The target is 8-oxo-dGTP diphosphatase from Pseudomonadota.

Target sequence: MIEVVAAIIFIEDKILCLKRGYSKYDYVSFKYEFPGGKVKDNESYVDALIREIQEELSIDIIIQKKFKTITHSYSDFIVKLHSYVCKTKDFNGELYEHTDYKLLKINDLKSLNWLEADLPLIDDIITEYGD

Starting minibinder sequence: QFSKNFSQLGFDVLMQRRGKSPEELAAIFRRLARENGLYEDAEEITPENVNGKLDEIKQDFIDSIR

Modelled complex:
Amino acid sequence: MIEVVAAIIFIEDKILCLKRGYSKYDYVSFKYEFPGGKVKDNESYVDALIREIQEELSIDIIIQKKFKTITHSYSDFIVKLHSYVCKTKDFNGELYEHTDYKLLKINDLKSLNWLEADLPLIDDIITEYGD
Amino acid sequence: QFSKNFSQLGFDVLMQRRGKSPEELAAIFRRLARENGLYEDAEEITPENVNGKLDEIKQDFIDSIR
């Protein structure tokens, strides 16, 4: 089992969405995702989230609450995604690992080509925060 | 290290690995490889080595996640 944390970062009423770079696996290549990453041994989910956001974006966030844990099964292994609602005032950081970003209102989120594993999370965000 | 095409086809086989025998997996992977022009790779896939190849691809994919 693999545990991943992700930050749903609000800037006012928009969410920061990141585009992955090239991968030899079409499933993930150039797909949109929320920033985050794998939890290390002996690391709390919150510590992992703060570390990953600094590594990927070099910004400070305020973690507001735990949102949802999404479990995705890949035949013979499982990924658990622990998502957190976060905020920051503006995006004045860098893209160290991603090739693009979008700031989208909730109801525009489905316009992006998301990782398939993240689609249930997108649905949950729209249910909770959409009009 | 496997090529992009071999890795992608192997990922497709990995996603359907649960509940299949090594013989079934080797047959599926060989067929996909041949259909995509990877003839030498296809000939190297056996029931005895297919799960090892899929495990390498699995770890490579896991390493590529976030």

All structures and binding outcomes here come from computational prediction, and none has been measured.

The first design changes the binder's phenylalanine 11 to tryptophan and methionine 15 to phenylalanine, and it ranks lower than the starting sequence. Both sit in helix 1. Phe11 lies against the target's Tyr25 and Tyr27, whereas Trp11 keeps Tyr25 but trades Tyr27 for Tyr74 and Phe77. Phe15 retains the contact with target Tyr74 and adds Ser75. Two larger side chains may fit this aromatic surface less comfortably. The starting sequence remains the template, the best design so far, on which new mutations are made.

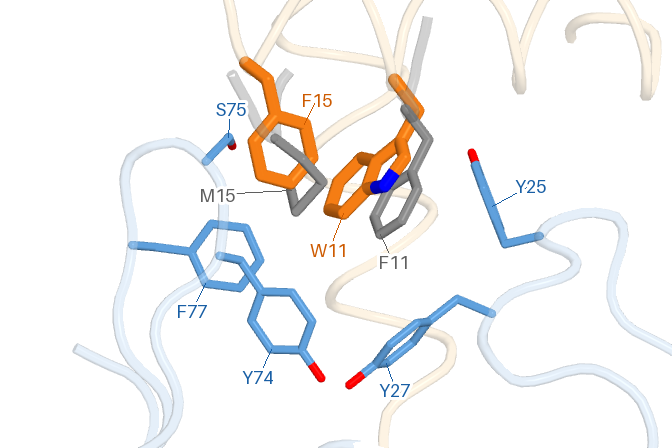
Binder positions 11 and 15 changed to tryptophan and phenylalanine, with old side chains in gray, new ones in orange, and target Tyr25, Tyr27, Tyr74, Ser75 and Phe77 in blue. Dashes in these pictures mark polar contacts in a single prediction; the text goes by what most predictions agree on, which may be fewer bonds.

Changing isoleucine 65 to leucine and arginine 66 to leucine, at the binder's C-terminus, is predicted to boost binding. Ile65 offers only a backbone hydrogen bond to target Lys38, while Leu65 bonds to Arg20 through its backbone and nestles against Tyr74 and Leu115. Arg66 gives up salt bridges to target Glu33 and Asp118, and Leu66 rests on Ile2 and Val4. Binder Ser64 also gains a hydrogen bond to target Ser23. Burying nonpolar surface plausibly outweighs the lost charge pairs. This design becomes the template.

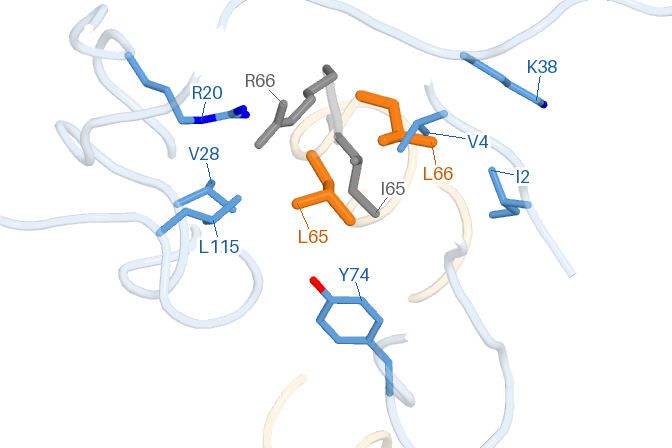
Leucines introduced at binder positions 65 and 66, near target Ile2, Val4, Arg20, Tyr74 and Leu115.

With arginine 17 changed to serine and leucine 65 to glycine, the design ranks far worse than the template. In the loop after helix 1, a salt bridge to target Asp76 gives way to a hydrogen bond to Ser75. Gly65 keeps the backbone bond to target Arg20 but has no side chain to cover Tyr74 and Leu115, and binder Phe61 also slips off Tyr74. Either substitution could be costly.

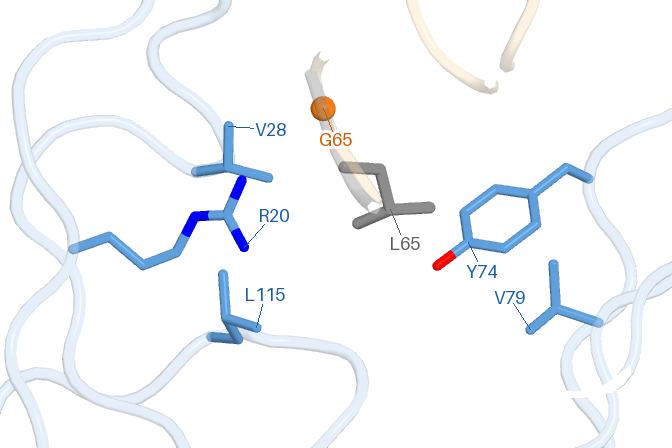
Binder leucine 65 to glycine, with target Arg20, Tyr74 and Leu115.

Isoleucine 57 to lysine, together with leucine 65 to lysine, is expected to reduce affinity sharply. In the template these helix 4 residues make nonpolar contacts, Ile57 with target Tyr25 and Leu65 with Tyr74 and Leu115. The variant cannot be placed reliably on the target, so its contacts are unknown, but burying charges at such sites would be expensive.

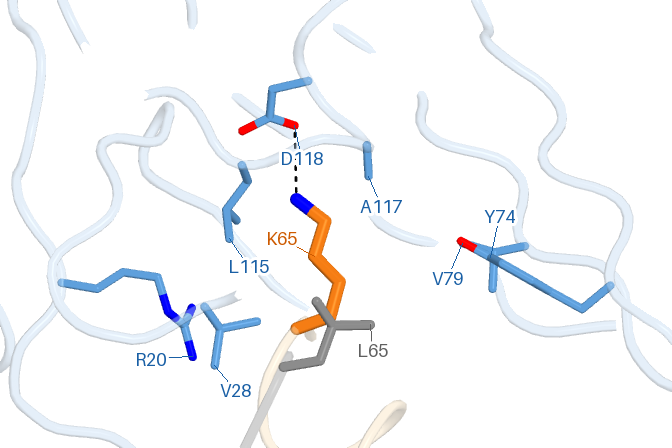
Binder leucine 65 to lysine, among target Arg20, Val28, Tyr74, Val79 and Leu115.

The next design combines glutamine 16 to arginine with leucine 65 to lysine and ranks much lower. Again the binding mode is uncertain. Gln16, in helix 1, only grazes target Ser75 in the template, so suspicion falls on Lys65, which this design shares with the previous one.

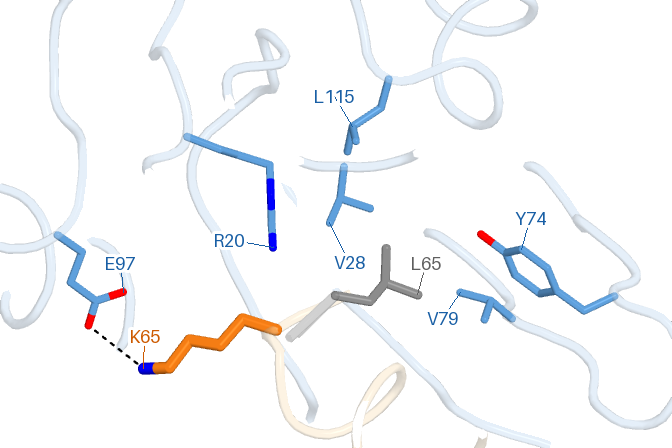
Binder leucine 65 to lysine, with target Arg20, Tyr74, Glu97 and Leu115.

A design carrying serine 7 to threonine and methionine 15 to lysine is expected to be a much weaker binder. Thr7 still touches target Lys24 and Tyr25 but lacks the serine's hydrogen bond to Lys24. Lys15 abandons the methionine's contact with target Tyr74 and its backbone bond to Ser75. Binder Phe2 and Gln8 lose hydrogen bonds too, suggesting that helix 1 loosens along its length.

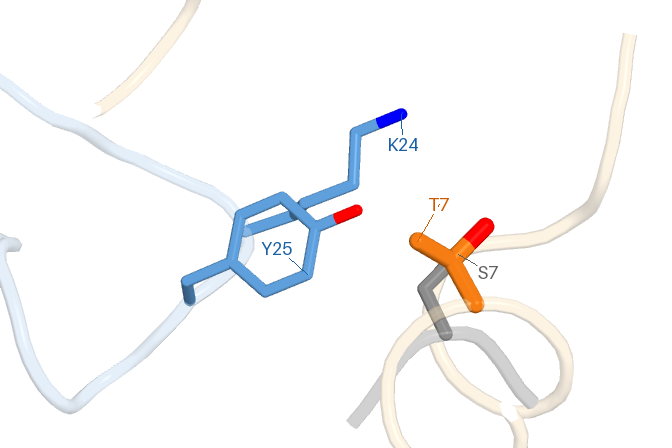
Binder serine 7 to threonine, beside target Lys24 and Tyr25.

Mutating phenylalanine 2 to methionine and glutamine 8 to glutamate is predicted to diminish binding. Near the N-terminus, Met2 loses the backbone hydrogen bond to target Lys24. Glu8 preserves the glutamine's bond to the backbone of target Asp26, but sets a negative charge beside that aspartate, and binder Lys4 loses its salt bridge to it. Repulsion is a reasonable explanation.

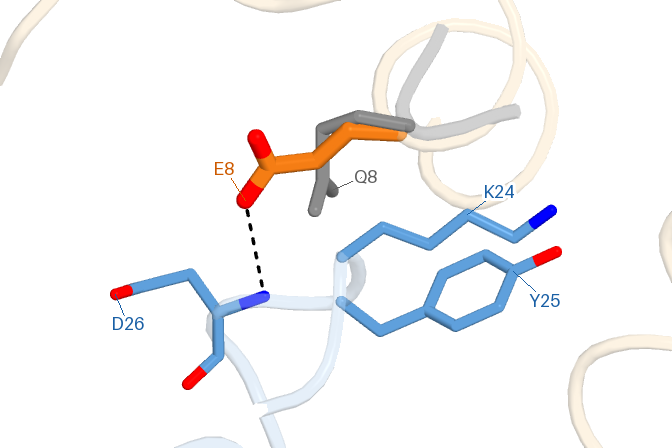
Binder glutamine 8 to glutamate, with target Lys24, Tyr25 and Asp26.

Phenylalanine 2 to glycine, paired with phenylalanine 61 to glutamate, ranks far lower, and no dependable complex emerges. Phe2 supplies just a backbone bond, but Phe61, in helix 4, sits amid the target's Tyr25, Tyr27, Val28, Tyr74 and Phe77. A carboxylate is poorly suited to that hydrophobic cluster and is the likelier cause.

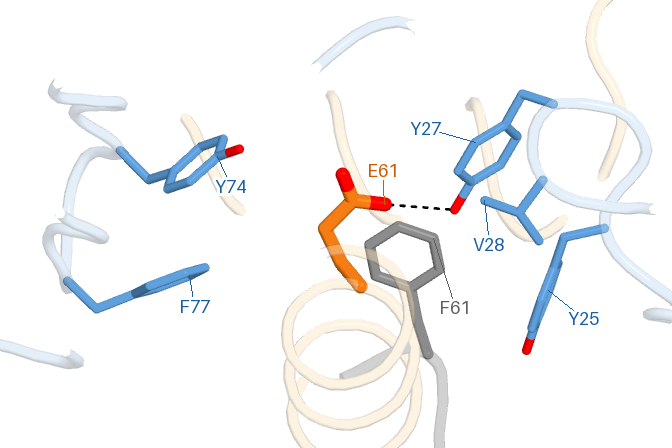
Binder phenylalanine 61 to glutamate, surrounded by target Tyr25, Tyr27, Val28, Tyr74 and Phe77.

Changing methionine 15 to leucine and phenylalanine 61 to methionine is predicted to diminish binding greatly. Leu15 keeps target Tyr74 and adds Tyr27, though the backbone bond to Ser75 goes. Met61 holds on to target Tyr25 and Val28 but no longer reaches Tyr27, Tyr74 or Phe77. Hydrophobicity alone seems insufficient at 61, where a broad, flat ring can bridge the target's aromatic residues.

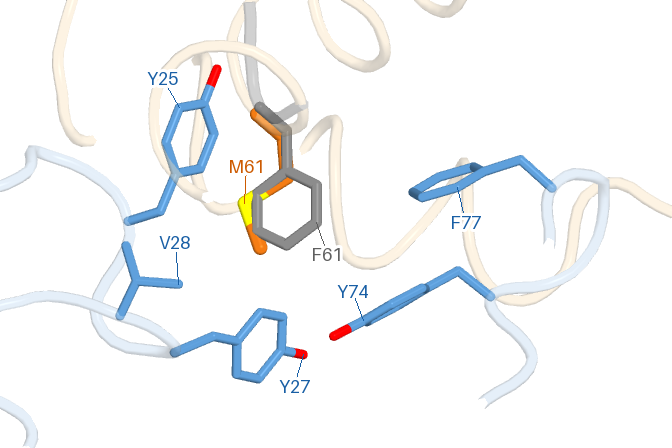
Binder phenylalanine 61 to methionine, with target Tyr25, Tyr27, Val28, Tyr74 and Phe77.

The design with lysine 4 changed to methionine and arginine 18 to tyrosine ranks much worse, with its position on the target unresolved. In the template, Lys4 in helix 1 leans on target Lys24 and pairs with Asp26, while the loop residue Arg18 merely brushes Ser75. Methionine cannot form that salt bridge, but the contacts do not readily explain so large a drop.

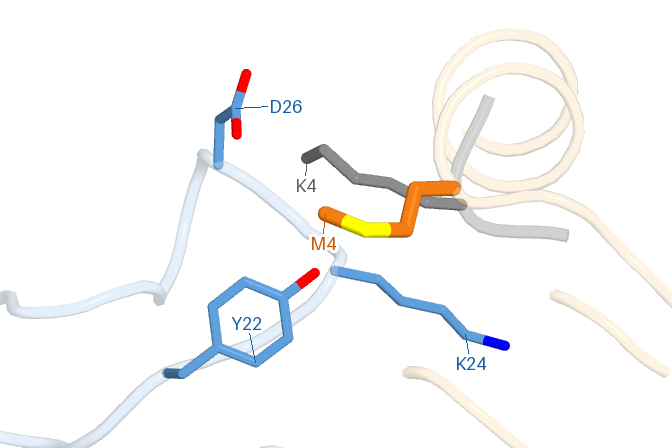
Binder lysine 4 to methionine, overlaid on the template's pose near target Tyr22, Lys24 and Asp26.

Glutamine 8 to leucine plus methionine 15 to phenylalanine is expected to reduce affinity substantially, and the modelled placement is unreliable. Leucine cannot make the glutamine's hydrogen bond to the backbone of target Asp26. Phe15, replacing a flexible side chain against target Tyr74, also appears in the lower-ranking first design, so both mutations are suspect.

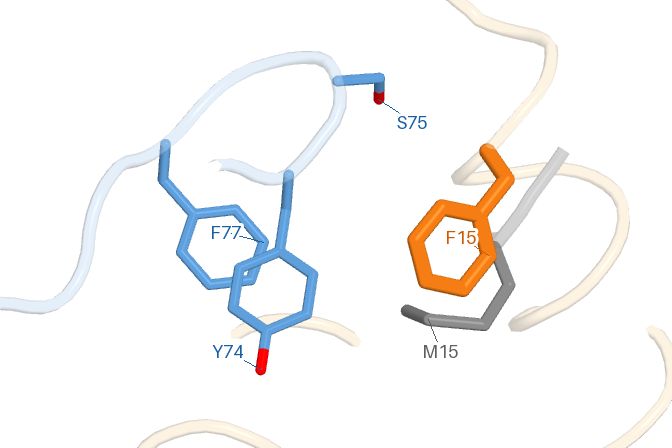
Binder methionine 15 to phenylalanine, near target Tyr74, Ser75 and Phe77.

Replacing phenylalanine 11 with leucine and leucine 14 with glutamate gives a design that ranks far worse and has no well-defined binding mode. Position 11 loses the ring that meets target Tyr25 and Tyr27. Leu14, a turn further along helix 1, sits at the edge of contact with target Ser75 and Asp76, so a glutamate there may be repelled by the aspartate.

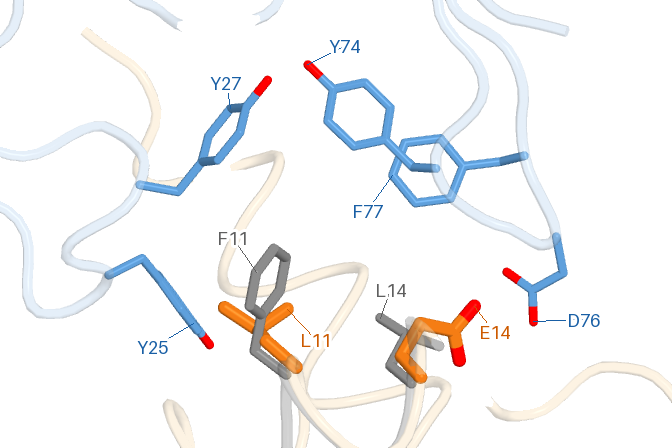
Binder phenylalanine 11 to leucine and leucine 14 to glutamate, overlaid on the template's pose with target Tyr25, Tyr27, Tyr74, Asp76 and Phe77.

With methionine 15 changed to lysine and leucine 66 to arginine, the design is expected to be a far weaker binder. Lys15 leaves target Tyr74 and hydrogen-bonds to Tyr27. Arg66 leaves target Ile2 and Val4 for Glu33, without regaining its original salt bridges, and binder Ser64 and Leu65 lose their bonds to target Ser23 and Arg20. This fits a preference for nonpolar residues at both mutated sites, though Lys15 has already accompanied a large drop and could account for this one.

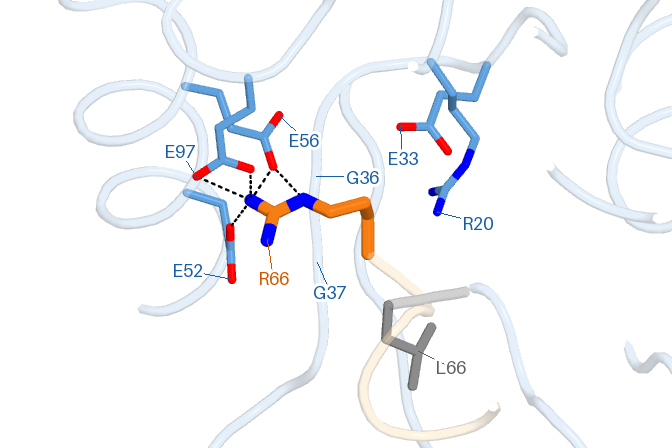
Binder leucine 66 to arginine, near target Arg20, Glu33, Gly36 and Gly37.

Phenylalanine 11 to alanine, combined with leucine 14 to tyrosine, is expected to enhance affinity. Ala11 still contacts target Tyr25 and Tyr27, so a ring is not essential there. Where Leu14 hardly engages the target, Tyr14 lies along Ser75, Asp76 and Phe77 and hydrogen-bonds to the backbone of Tyr74 and Asp76, as well as to Ser75 and the Asp76 side chain. Binder Asp12 and Met15 now reach target Tyr27, and Leu65 reaches Phe77, while Phe2 loses its bond to Lys24. The tyrosine looks like the main contributor, with alanine perhaps making room, but neither is tested alone. This design becomes the template.

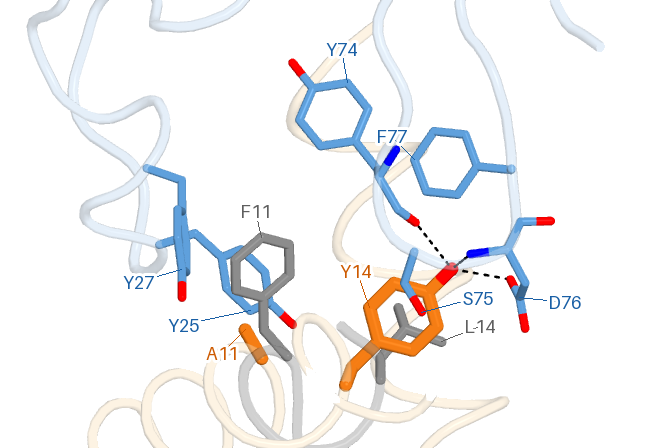
Binder phenylalanine 11 to alanine and leucine 14 to tyrosine, with target Tyr25, Tyr27, Tyr74, Ser75, Asp76 and Phe77.

Changing glutamine 8 to threonine and tyrosine 14 to asparagine is predicted to diminish binding severely relative to the new template. The shorter Thr8 loses the bond to target Asp26 and only skims Lys24 and Tyr25. Of the tyrosine's network, Asn14 retains just the backbone bond to target Ser75. Both replacements are polar, so the likely problem is reach, along with the missing ring.

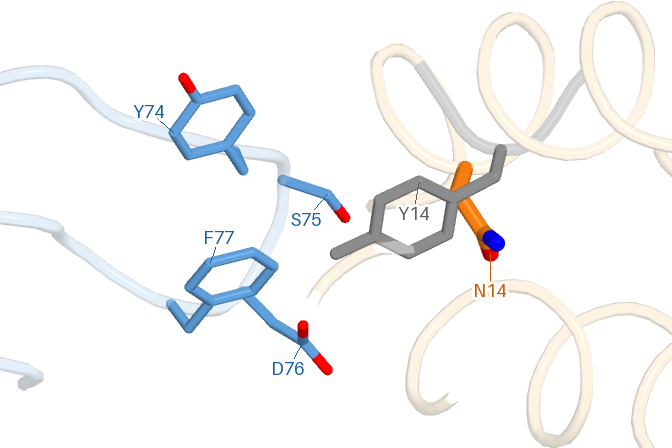
Binder tyrosine 14 to asparagine, beside target Tyr74, Ser75, Asp76 and Phe77.

A design with aspartate 12 changed to isoleucine and aspartate 60 to tyrosine ranks much lower and cannot be positioned with confidence. In the template, Asp12 in helix 1 hydrogen-bonds to target Tyr27, while Asp60 in helix 4 forms a salt bridge with Lys24 and a hydrogen bond with Tyr25. Removing both carboxylates probably deprives this target loop of its polar partners.

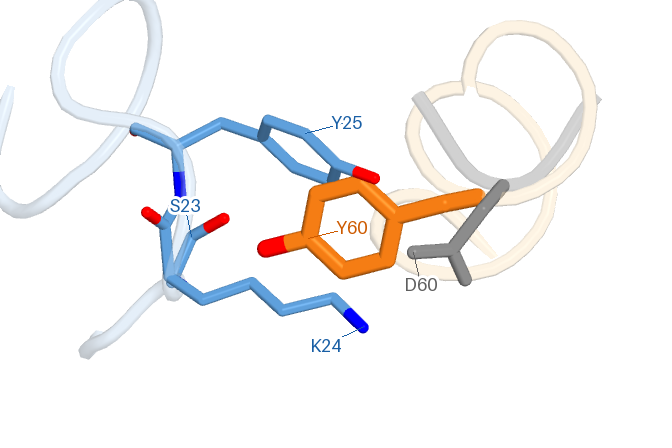
Binder aspartate 60 to tyrosine, overlaid on the template's pose near target Ser23, Lys24 and Tyr25.

The best design overall is therefore the template carrying Ala11, Tyr14, Leu65 and Leu66. It ranks far higher than the starting sequence, and its interface is predicted with confidence.

Final sequence: QFSKNFSQLGADVYMQRRGKSPEELAAIFRRLARENGLYEDAEEITPENVNGKLDEIKQDFIDSLL

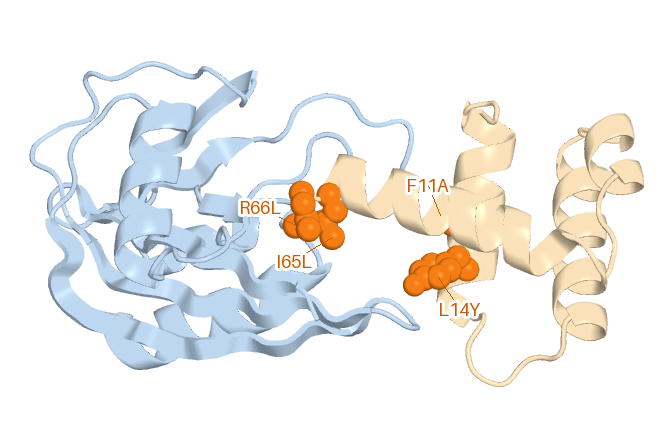
The final complex, with the target in pale blue, the binder in pale orange, and side chains that differ from the start as orange spheres.

For this target, the predictions favor a binder whose helices 1 and 4 cover the hydrophobic cluster of Tyr25, Tyr27, Val28, Tyr74 and Phe77. On the binder, that means an aromatic ring at 61, a flexible methionine at 15, leucine at 65, and another leucine at 66 facing target Ile2. Tyrosine at 14, alongside a small residue at 11, supplies both a ring and hydrogen bonds to the target segment from Tyr74 to Phe77. Around this core, the favored polar pairings are binder Gln8 with the target's Asp26 backbone, Asp12 with Tyr27, Asp60 with Lys24 and Tyr25, Ser64 with Arg20 and Ser23, and Arg17 and Lys58 with Asp76.

The predictions disfavor charges at binder positions 15, 61 and 65, acidic residues facing target Asp26 or Asp76, and side chains at 8, 14, 61 or 65 too short or narrow to reach their partners. Because every design changes a pair of residues, these preferences for individual positions remain inferences.